# Side-chain replacements in a minibinder against a MaoC-like protein

Target, a MaoC-like domain-containing protein from Aneurinibacillus: MQVGTELPPLEKPPITRMQLIKFAGASGDFNPIHTVESVAQEAALGGVIAHGMLIMGFAGQALATWVPRASIKKFGVRFSAITRPGDQITVRGQLTAKEETDEGTFIKIKLQAVDQKGEVKVKGMCEALLPRA

Starting minibinder, 94 residues: SRLPARQLRIAGRLFMDLLRMYEPETAKNTVRPSIETWLRRYPPGSREARRLRRLLRFLERVARRAERRVRAGRPIDYDAVYREVMAFVRRLIR

A model of the two together, with the target as the first chain:
Amino acid sequence: MQVGTELPPLEKPPITRMQLIKFAGASGDFNPIHTVESVAQEAALGGVIAHGMLIMGFAGQALATWVPRASIKKFGVRFSAITRPGDQITVRGQLTAKEETDEGTFIKIKLQAVDQKGEVKVKGMCEALLPRA
Amino acid sequence: SRLPARQLRIAGRLFMDLLRMYEPETAKNTVRPSIETWLRRYPPGSREARRLRRLLRFLERVARRAERRVRAGRPIDYDAVYREVMAFVRRLIR
């Protein structure tokens, strides 16, 4: 696998309000802008919005299919746009560095979570140290 | 007349909720349309409209300051920013 290689994308089904309710319970983030339509409308948001951490979870899910979770040394993201029910997220990744070291193969991955319109919701970077075969 | 006080509190809290999670520009660009939607409901010279516009200008300054810290690689003290934002909201409500 060479620098520049595009990793297999993770495609998620459209986000549902039920998914946001389940995520609120699982994460403990009960901010009503994510689950209570009247609160989101009062804030003039036009409707509830997904938790940013739900989309980070999709990014983490994709990353776990690309590298062993134990090999991850660094994983950081920035949240660049709001996600809403009905949005369909694809997580894309590209290998941006690969170096052999005494301790194994060091790699860097750049990733993005994008919606059905191409809007980037999450920008991320991962550093991993893969063990020698 | 109570709606503007409520809207001011909502805007401040929403801005901070977004700032803690999103890039500062995203927080600003999400709250601005909310405030602009409310502004259309009030006469341009009204007390309500002046308060909403003052809050918007203030939040834009806070977002620019936060953006500069991010670009400099420096952390944002979100609790301090929250206190600053909500203190400003309280002054507007008086």

The site includes the target's Glu42 to Leu45 stretch, its loop residue Asn31, a helical patch at its Gly52 and Met53, and its strand and loop from Arg78 to Ile82. The binder meets these mainly with its first two helices. Every structure and binding outcome here is predicted, and none is measured.

Each mutant is compared with the parent sequence, the best design so far, and its replacements carry forward only if it does better. Target residues are labelled as such; all others are the binder's.

## Mutant 1: W38Y, Y78F

Trp38 in helix 2 rests on target Ala43 and Ala44, while Tyr78 in helix 4 has no steady target contact. Put simply, the pair is predicted to make this binder stick more tightly, and the mutant becomes the parent sequence.

Tyr38 keeps both alanine contacts and hydrogen-bonds to the backbone of target Glu42, though Met21 leaves target Met53 and Ser34 loses its bond to target Ala44. The new hydroxyl plausibly helps, but its effect cannot be separated from Y78F.

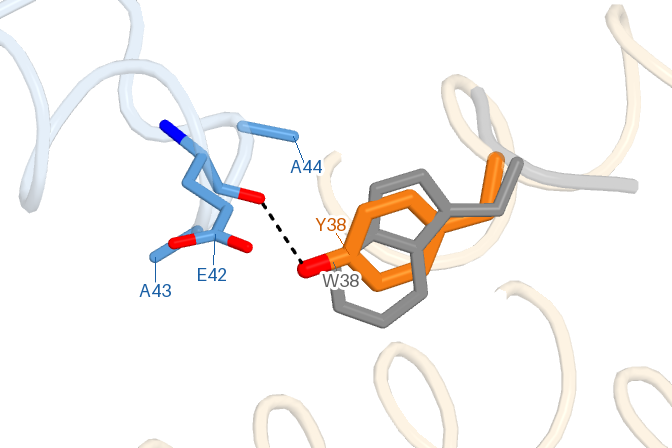
W38Y, with the old side chain in gray, the new one in orange and target Glu42, Ala43 and Ala44 in blue. Each close-up shows one of several predicted models, with close polar atoms joined by dashes; only those that persist from model to model count as bonds in the text.

## Mutant 2: M21E, Y22F, T26V

In helix 1, Met21 touches target Phe79, and Tyr22 touches target Phe79, Ala81 and Ile82. Thr26 in helix 2 lies on target Ser80 and Ala81, hydrogen-bonding to the serine's backbone. Against the target, this mutant is predicted to outperform the parent sequence, and takes its place.

Glu21 hydrogen-bonds to target His34 and the target Gly52 backbone, which may offset its closeness to negatively charged target Asp29. Phe22 covers target Gly52 and Phe79, and Val26 spans target Phe79 to Ala81. Glu23 now leans on target Phe79 but loses their backbone bond, its target Ser80 contact and a salt bridge to target Lys123. No single replacement can take the credit.

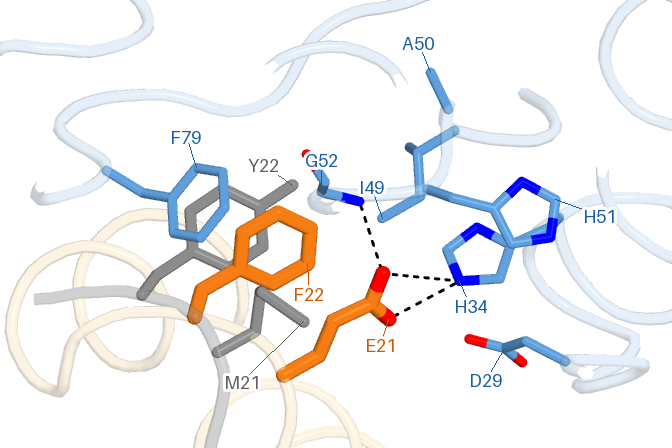
Y22F and M21E with target Asp29, His34, Gly52 and Phe79.

## Mutant 3: L3R, V31T

Neither Leu3 in helix 1 nor Val31 in helix 2 steadily touches the target. One would expect this mutant to bind far more weakly than the parent sequence. No reliable bound pose emerges, and the contacts do not explain the loss.

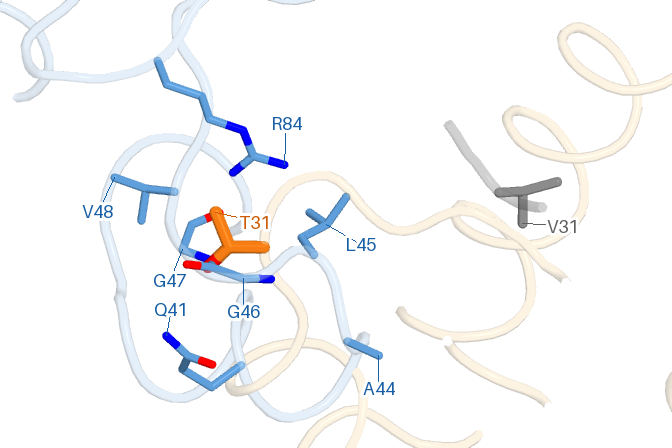
V31T laid onto the earlier design's pose, with target Ala44, Leu45 and Val48.

## Mutant 4: I10V, E21Q, E23Q, V26L

Ile10 in helix 1 contacts target Glu42 and Ala43, and Glu21 bonds to target His34 and Gly52. Loop residue Glu23 lies on target Arg78 and Phe79, and Val26 on target Phe79 to Ala81. With these replacements, predicted binding suffers greatly.

Val10 and Gln21 preserve the packing and hydrogen bonds, Gln23 bonds to the target Phe79 backbone, and Leu26 trades target Ser80 for target Ile82. So much survives that the contacts leave the drop unexplained.

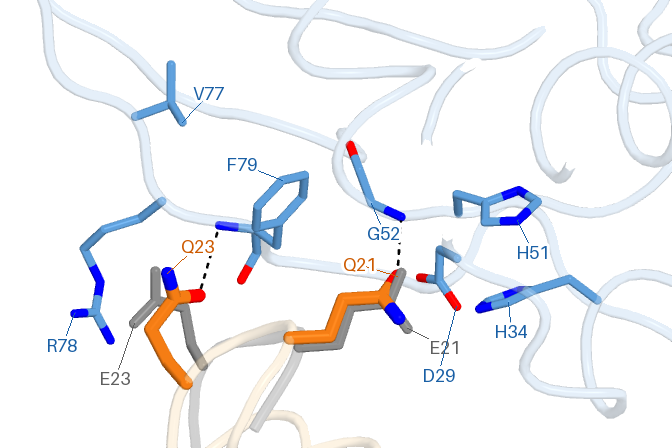
E21Q and E23Q with target His34, Gly52, Arg78 and Phe79.

## Mutant 5: R6I, D17S, F22V, Y38A

In helix 1, Arg6 forms a salt bridge with target Glu42, Asp17 hydrogen-bonds to target Asn31, and Phe22 covers target Gly52 and Phe79. Tyr38 holds target Glu42 to Ala44. The call: probably a much worse binder. The complex is uncertain, perhaps because a charge pair and two aromatic rings disappear together.

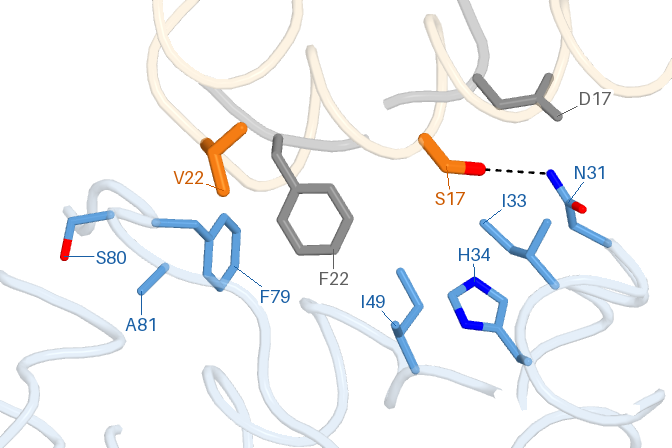
F22V and D17S with target Asn31, His34 and Phe79.

## Mutant 6: E21F, E23S, V26Y, V70L

Glu21 bonds to target His34 and Gly52, Glu23 and Val26 share target Phe79, and Val70 in helix 3 grazes target Arg78. In short, the set is predicted to make the binder stick far less tightly. Its placement is unresolved. Phenylalanine cannot supply glutamate's hydrogen bonds, and Tyr26 may be too bulky.

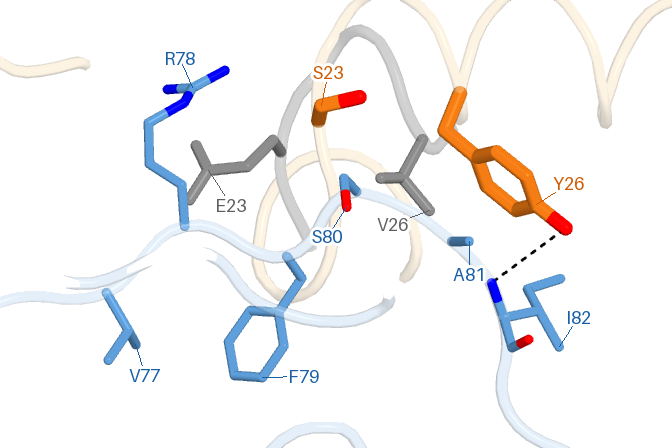
V26Y and E23S with target Arg78, Phe79, Ser80 and Ala81.

## Mutant 7: V26I, Y38E

Val26 sits on target Phe79 to Ala81, and Tyr38 on target Glu42 to Ala44. Against the target, the modelled mutant performs far worse than the parent sequence.

Ile26 touches target Phe79, Ser80 and Ile82, but Glu38 has no lasting contact and Thr30 leaves target Ile82. A carboxylate is likely a poor substitute at position 38, since it neither covers alanines well nor donates a hydrogen bond.

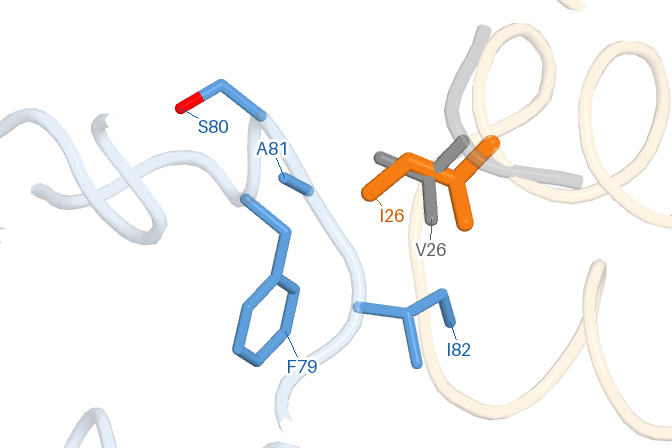
V26I with target Phe79, Ser80, Ala81 and Ile82.

## Mutant 8: R6V, L14Y, F22S, E67F

Arg6 and helix 3's Glu67 form salt bridges with target Glu42 and Arg78, respectively. Leu14 in helix 1 meets target Ile33 and Leu45, and Phe22 meets target Gly52 and Phe79. One would expect much weaker binding than from the parent sequence. There is no dependable pose; removing both charges and the Phe22 ring is a plausible cause.

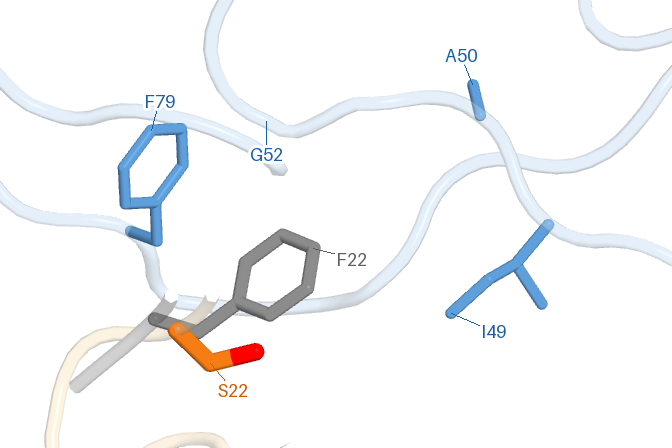
F22S laid onto the earlier design's pose, with target Ile49, Gly52 and Phe79.

## Mutant 9: D17Y, F22V, E23Q, S34I

Asp17 bonds to target Asn31, while Phe22 and Glu23 touch target Phe79. Ser34 in helix 2 bonds to the target Ala43 backbone and rests on target Ala44. Here, computed binding suffers heavily. The binder finds no clear position, possibly because bulky groups replace two small hydrogen-bonding side chains.

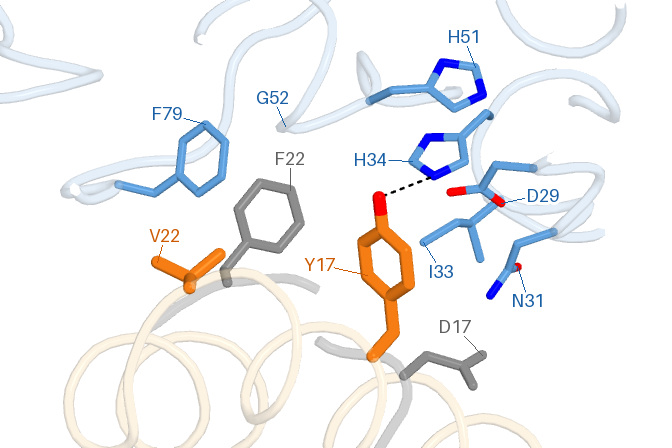
D17Y and F22V with target Asn31, Gly52 and Phe79.

## Mutant 10: L14I, F22Y, S34G, Y38F

Leu14 contacts target Ile33 and Leu45, and Phe22 target Gly52 and Phe79. Ser34 and Tyr38 bond to the target backbone at Ala43 and Glu42. Assessment: probably a far worse binder, without a trustworthy pose. Although the replacements look mild, they delete both hydroxyls that grip this backbone, which may explain the loss.

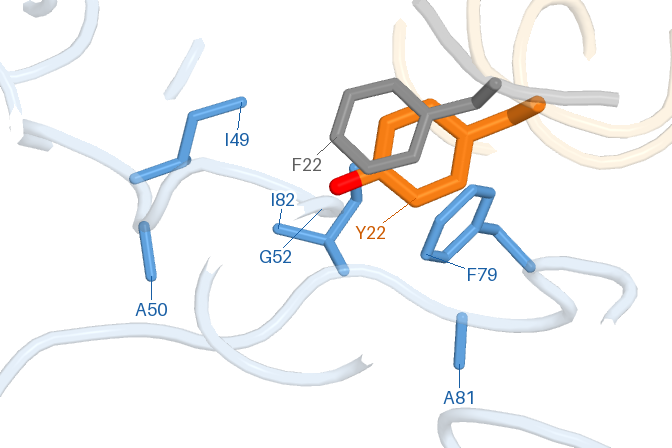
F22Y with target Ile49, Gly52, Phe79 and Ile82.

## Mutant 11: S34A, Y38R, V70R

Ser34 and Tyr38 hold target Glu42 to Ala44, and Val70 brushes target Arg78. Put simply, these replacements are predicted to loosen binding.

Ala34 still touches target Ala44 but loses the hydrogen bond. Arg38 keeps the bond to target Glu42 but loses the alanine packing. Arg70 presses a positive charge against target Arg78. Each could contribute.

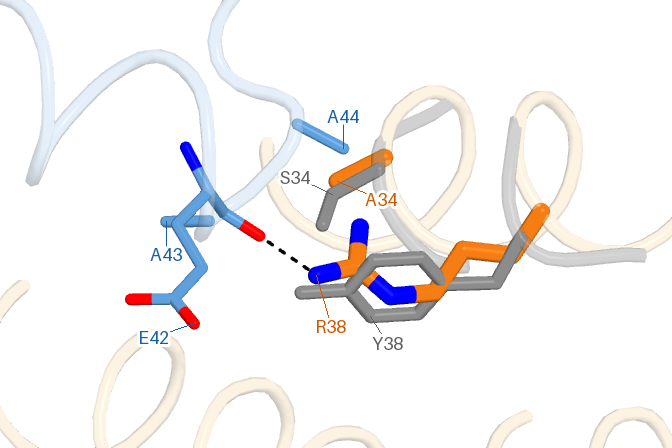
Y38R and S34A with target Glu42, Ala43 and Ala44.

## Mutant 12: E21P, Y38K

Glu21 bonds to target His34 and Gly52, and Tyr38 to target Glu42. This mutant is predicted to perform far below the parent sequence, and its binding mode is uncertain. Proline may distort helix 1 as well as removing those bonds, while lysine lacks tyrosine's flat packing face.

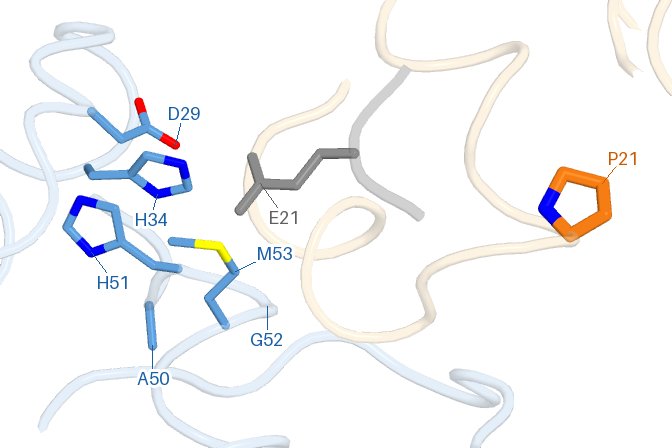
E21P laid onto the earlier design's pose, with target Asp29, His34 and Gly52.

## Mutant 13: E21I, F22I, E23I, V26E

Glu21 reaches target His34 and Gly52, while Phe22, Glu23 and Val26 gather around target Phe79. One would expect this mutant to bind much more weakly than the parent sequence. No convincing complex forms in the model. Ile21 and Glu26 may reverse the pattern of polar and nonpolar groups this surface favors.

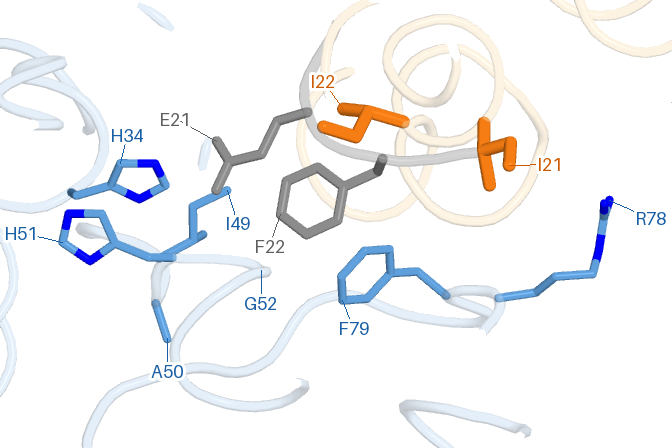
E21I and F22I laid onto the earlier design's pose, with target His34, Gly52 and Phe79.

## Mutant 14: L14F, E23I

Leu14 lies against target Ile33 and Leu45, and Glu23 against target Arg78 and Phe79. For this pair, predicted binding falls sharply, leaving the pose in doubt. The ring may crowd leucine's space, or branched isoleucine may strain the loop.

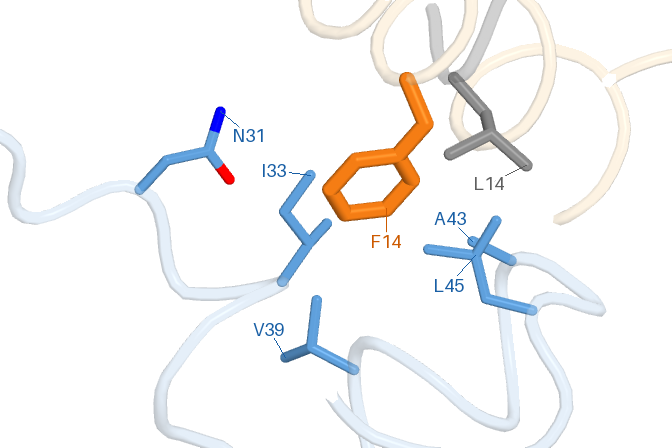
L14F with target Ile33, Ala43 and Leu45.

## Mutant 15: L3R, E23G, P33R, A87G

Glu23 rests on target Arg78 and Phe79. Leu3, Pro33 in helix 2 and Ala87 in helix 4 have no regular target partner. The call: probably a better binder, and it succeeds Mutant 2 as the parent sequence.

Gly23, Arg3 and Gly87 make no steady contact, and Arg33 just grazes target Ile82, which Thr30 leaves. Phe22, however, gains target His34, Ile49 and His51. A more flexible loop may let the ring settle deeper, though E23G is not isolated. L3R is tolerated here, which hints that V31T was the trouble in Mutant 3.

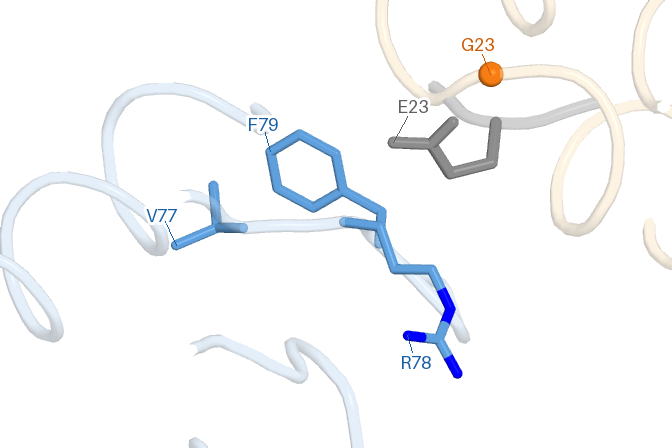
E23G with target Val77, Arg78 and Phe79.

## Mutant 16: E21Y, R33T, S34Y

Glu21 bonds to target His34 and Gly52, Arg33 skims target Ile82, and Ser34 bonds to target Ala43. In plain terms, the binder is expected to stick far less tightly. It cannot be placed reliably, perhaps because tyrosines are too large for these two hydrogen-bonding positions.

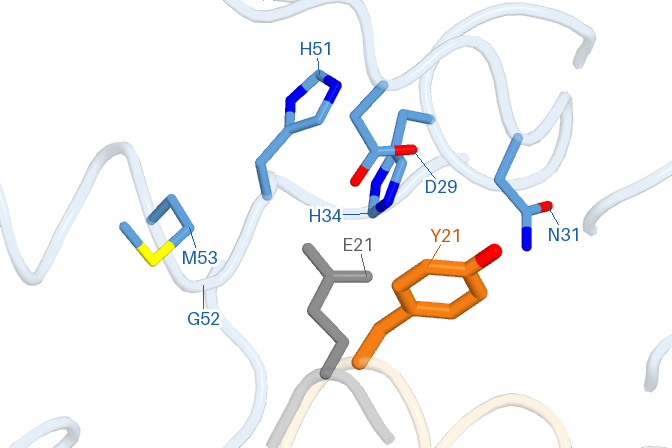
E21Y with target Asp29, His34 and Gly52.

## Mutant 17: E21Q, F22S, V26M

Glu21 bonds to target His34 and Gly52. Phe22 nestles among those two and target Ile49, His51 and Phe79, while Val26 covers target Phe79 to Ala81. Against the target, predicted performance is far worse than the parent sequence's.

Gln21 makes only glancing contacts, and Ser22 retains just target Phe79. Met26 gains a backbone bond to that residue, and Glu25, Asn29 and Thr30 pick up target Lys123, Ser80 and Ile82. These gains apparently cannot repay the lost grip around target His34 and Gly52.

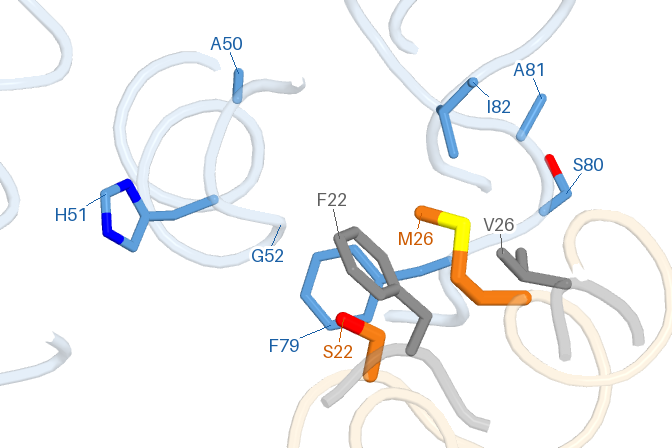
V26M and F22S with target Gly52, Phe79, Ala81 and Ile82.

## Mutant 18: E21F, F22L, S34L, T37L

Glu21 and Phe22 engage the patch around target His34 and Gly52, while Ser34 and Thr37 in helix 2 touch target Ala44. One would expect far weaker binding than from the parent sequence. The pose is unsettled, plausibly because nonpolar side chains cannot make the hydrogen bonds of positions 21 and 34.

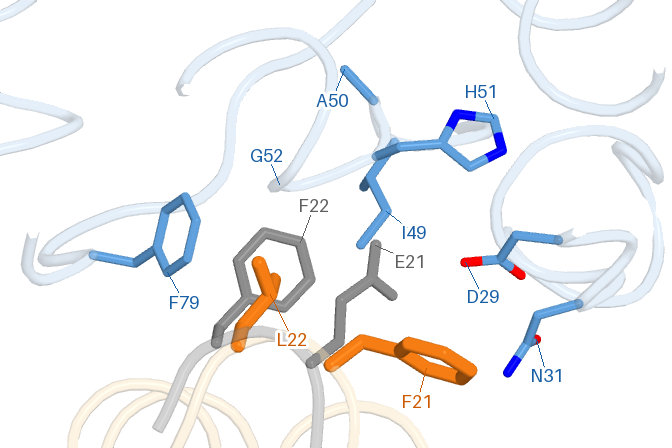
F22L and E21F with target Asp29, Ile49, Gly52 and Phe79.

## The best design and what the target wants

Mutant 15 is the best design: SRRPARQLRIAGRLFMDLLREFGPEVAKNTVRRSIETYLRRYPPGSREARRLRRLLRFLERVARRAERRVRAGRPIDFDAVYREVMGFVRRLIR

It carries L3R, M21E, Y22F, E23G, T26V, P33R, W38Y, Y78F and A87G. It is predicted to bind far better than the start, with a confidently modelled interface.

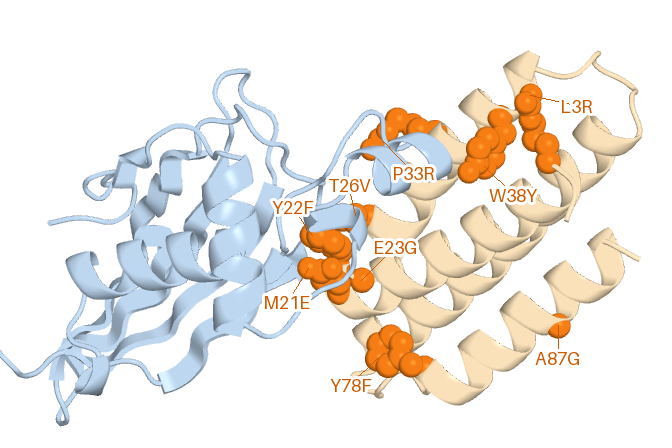
The final complex, with the target pale blue, the binder pale orange and side chains that differ from the start as orange spheres.

The predictions favor glutamate at binder position 21, bonding to target His34 and Gly52, beside a phenylalanine at 22 that reaches target Ile49, His51 and Phe79. Glycine suits the loop at 23, and compact, nonpolar Val26 suits target Phe79 to Ala81.

Along target Glu42 to Leu45, they favor hydroxyls that bond to the backbone, from small Ser34 and aromatic Tyr38, with packing from Ile10, Leu14 and Thr37. Arg6 pairs with target Glu42, and Asp17 with target Asn31.

Since replacements always come in groups, these preferences are inferences. With that caution, the predictions disfavor losing the carboxylate at 21 or the ring at 22, enlarging residues 14, 26 or 34, and putting a charge at 38.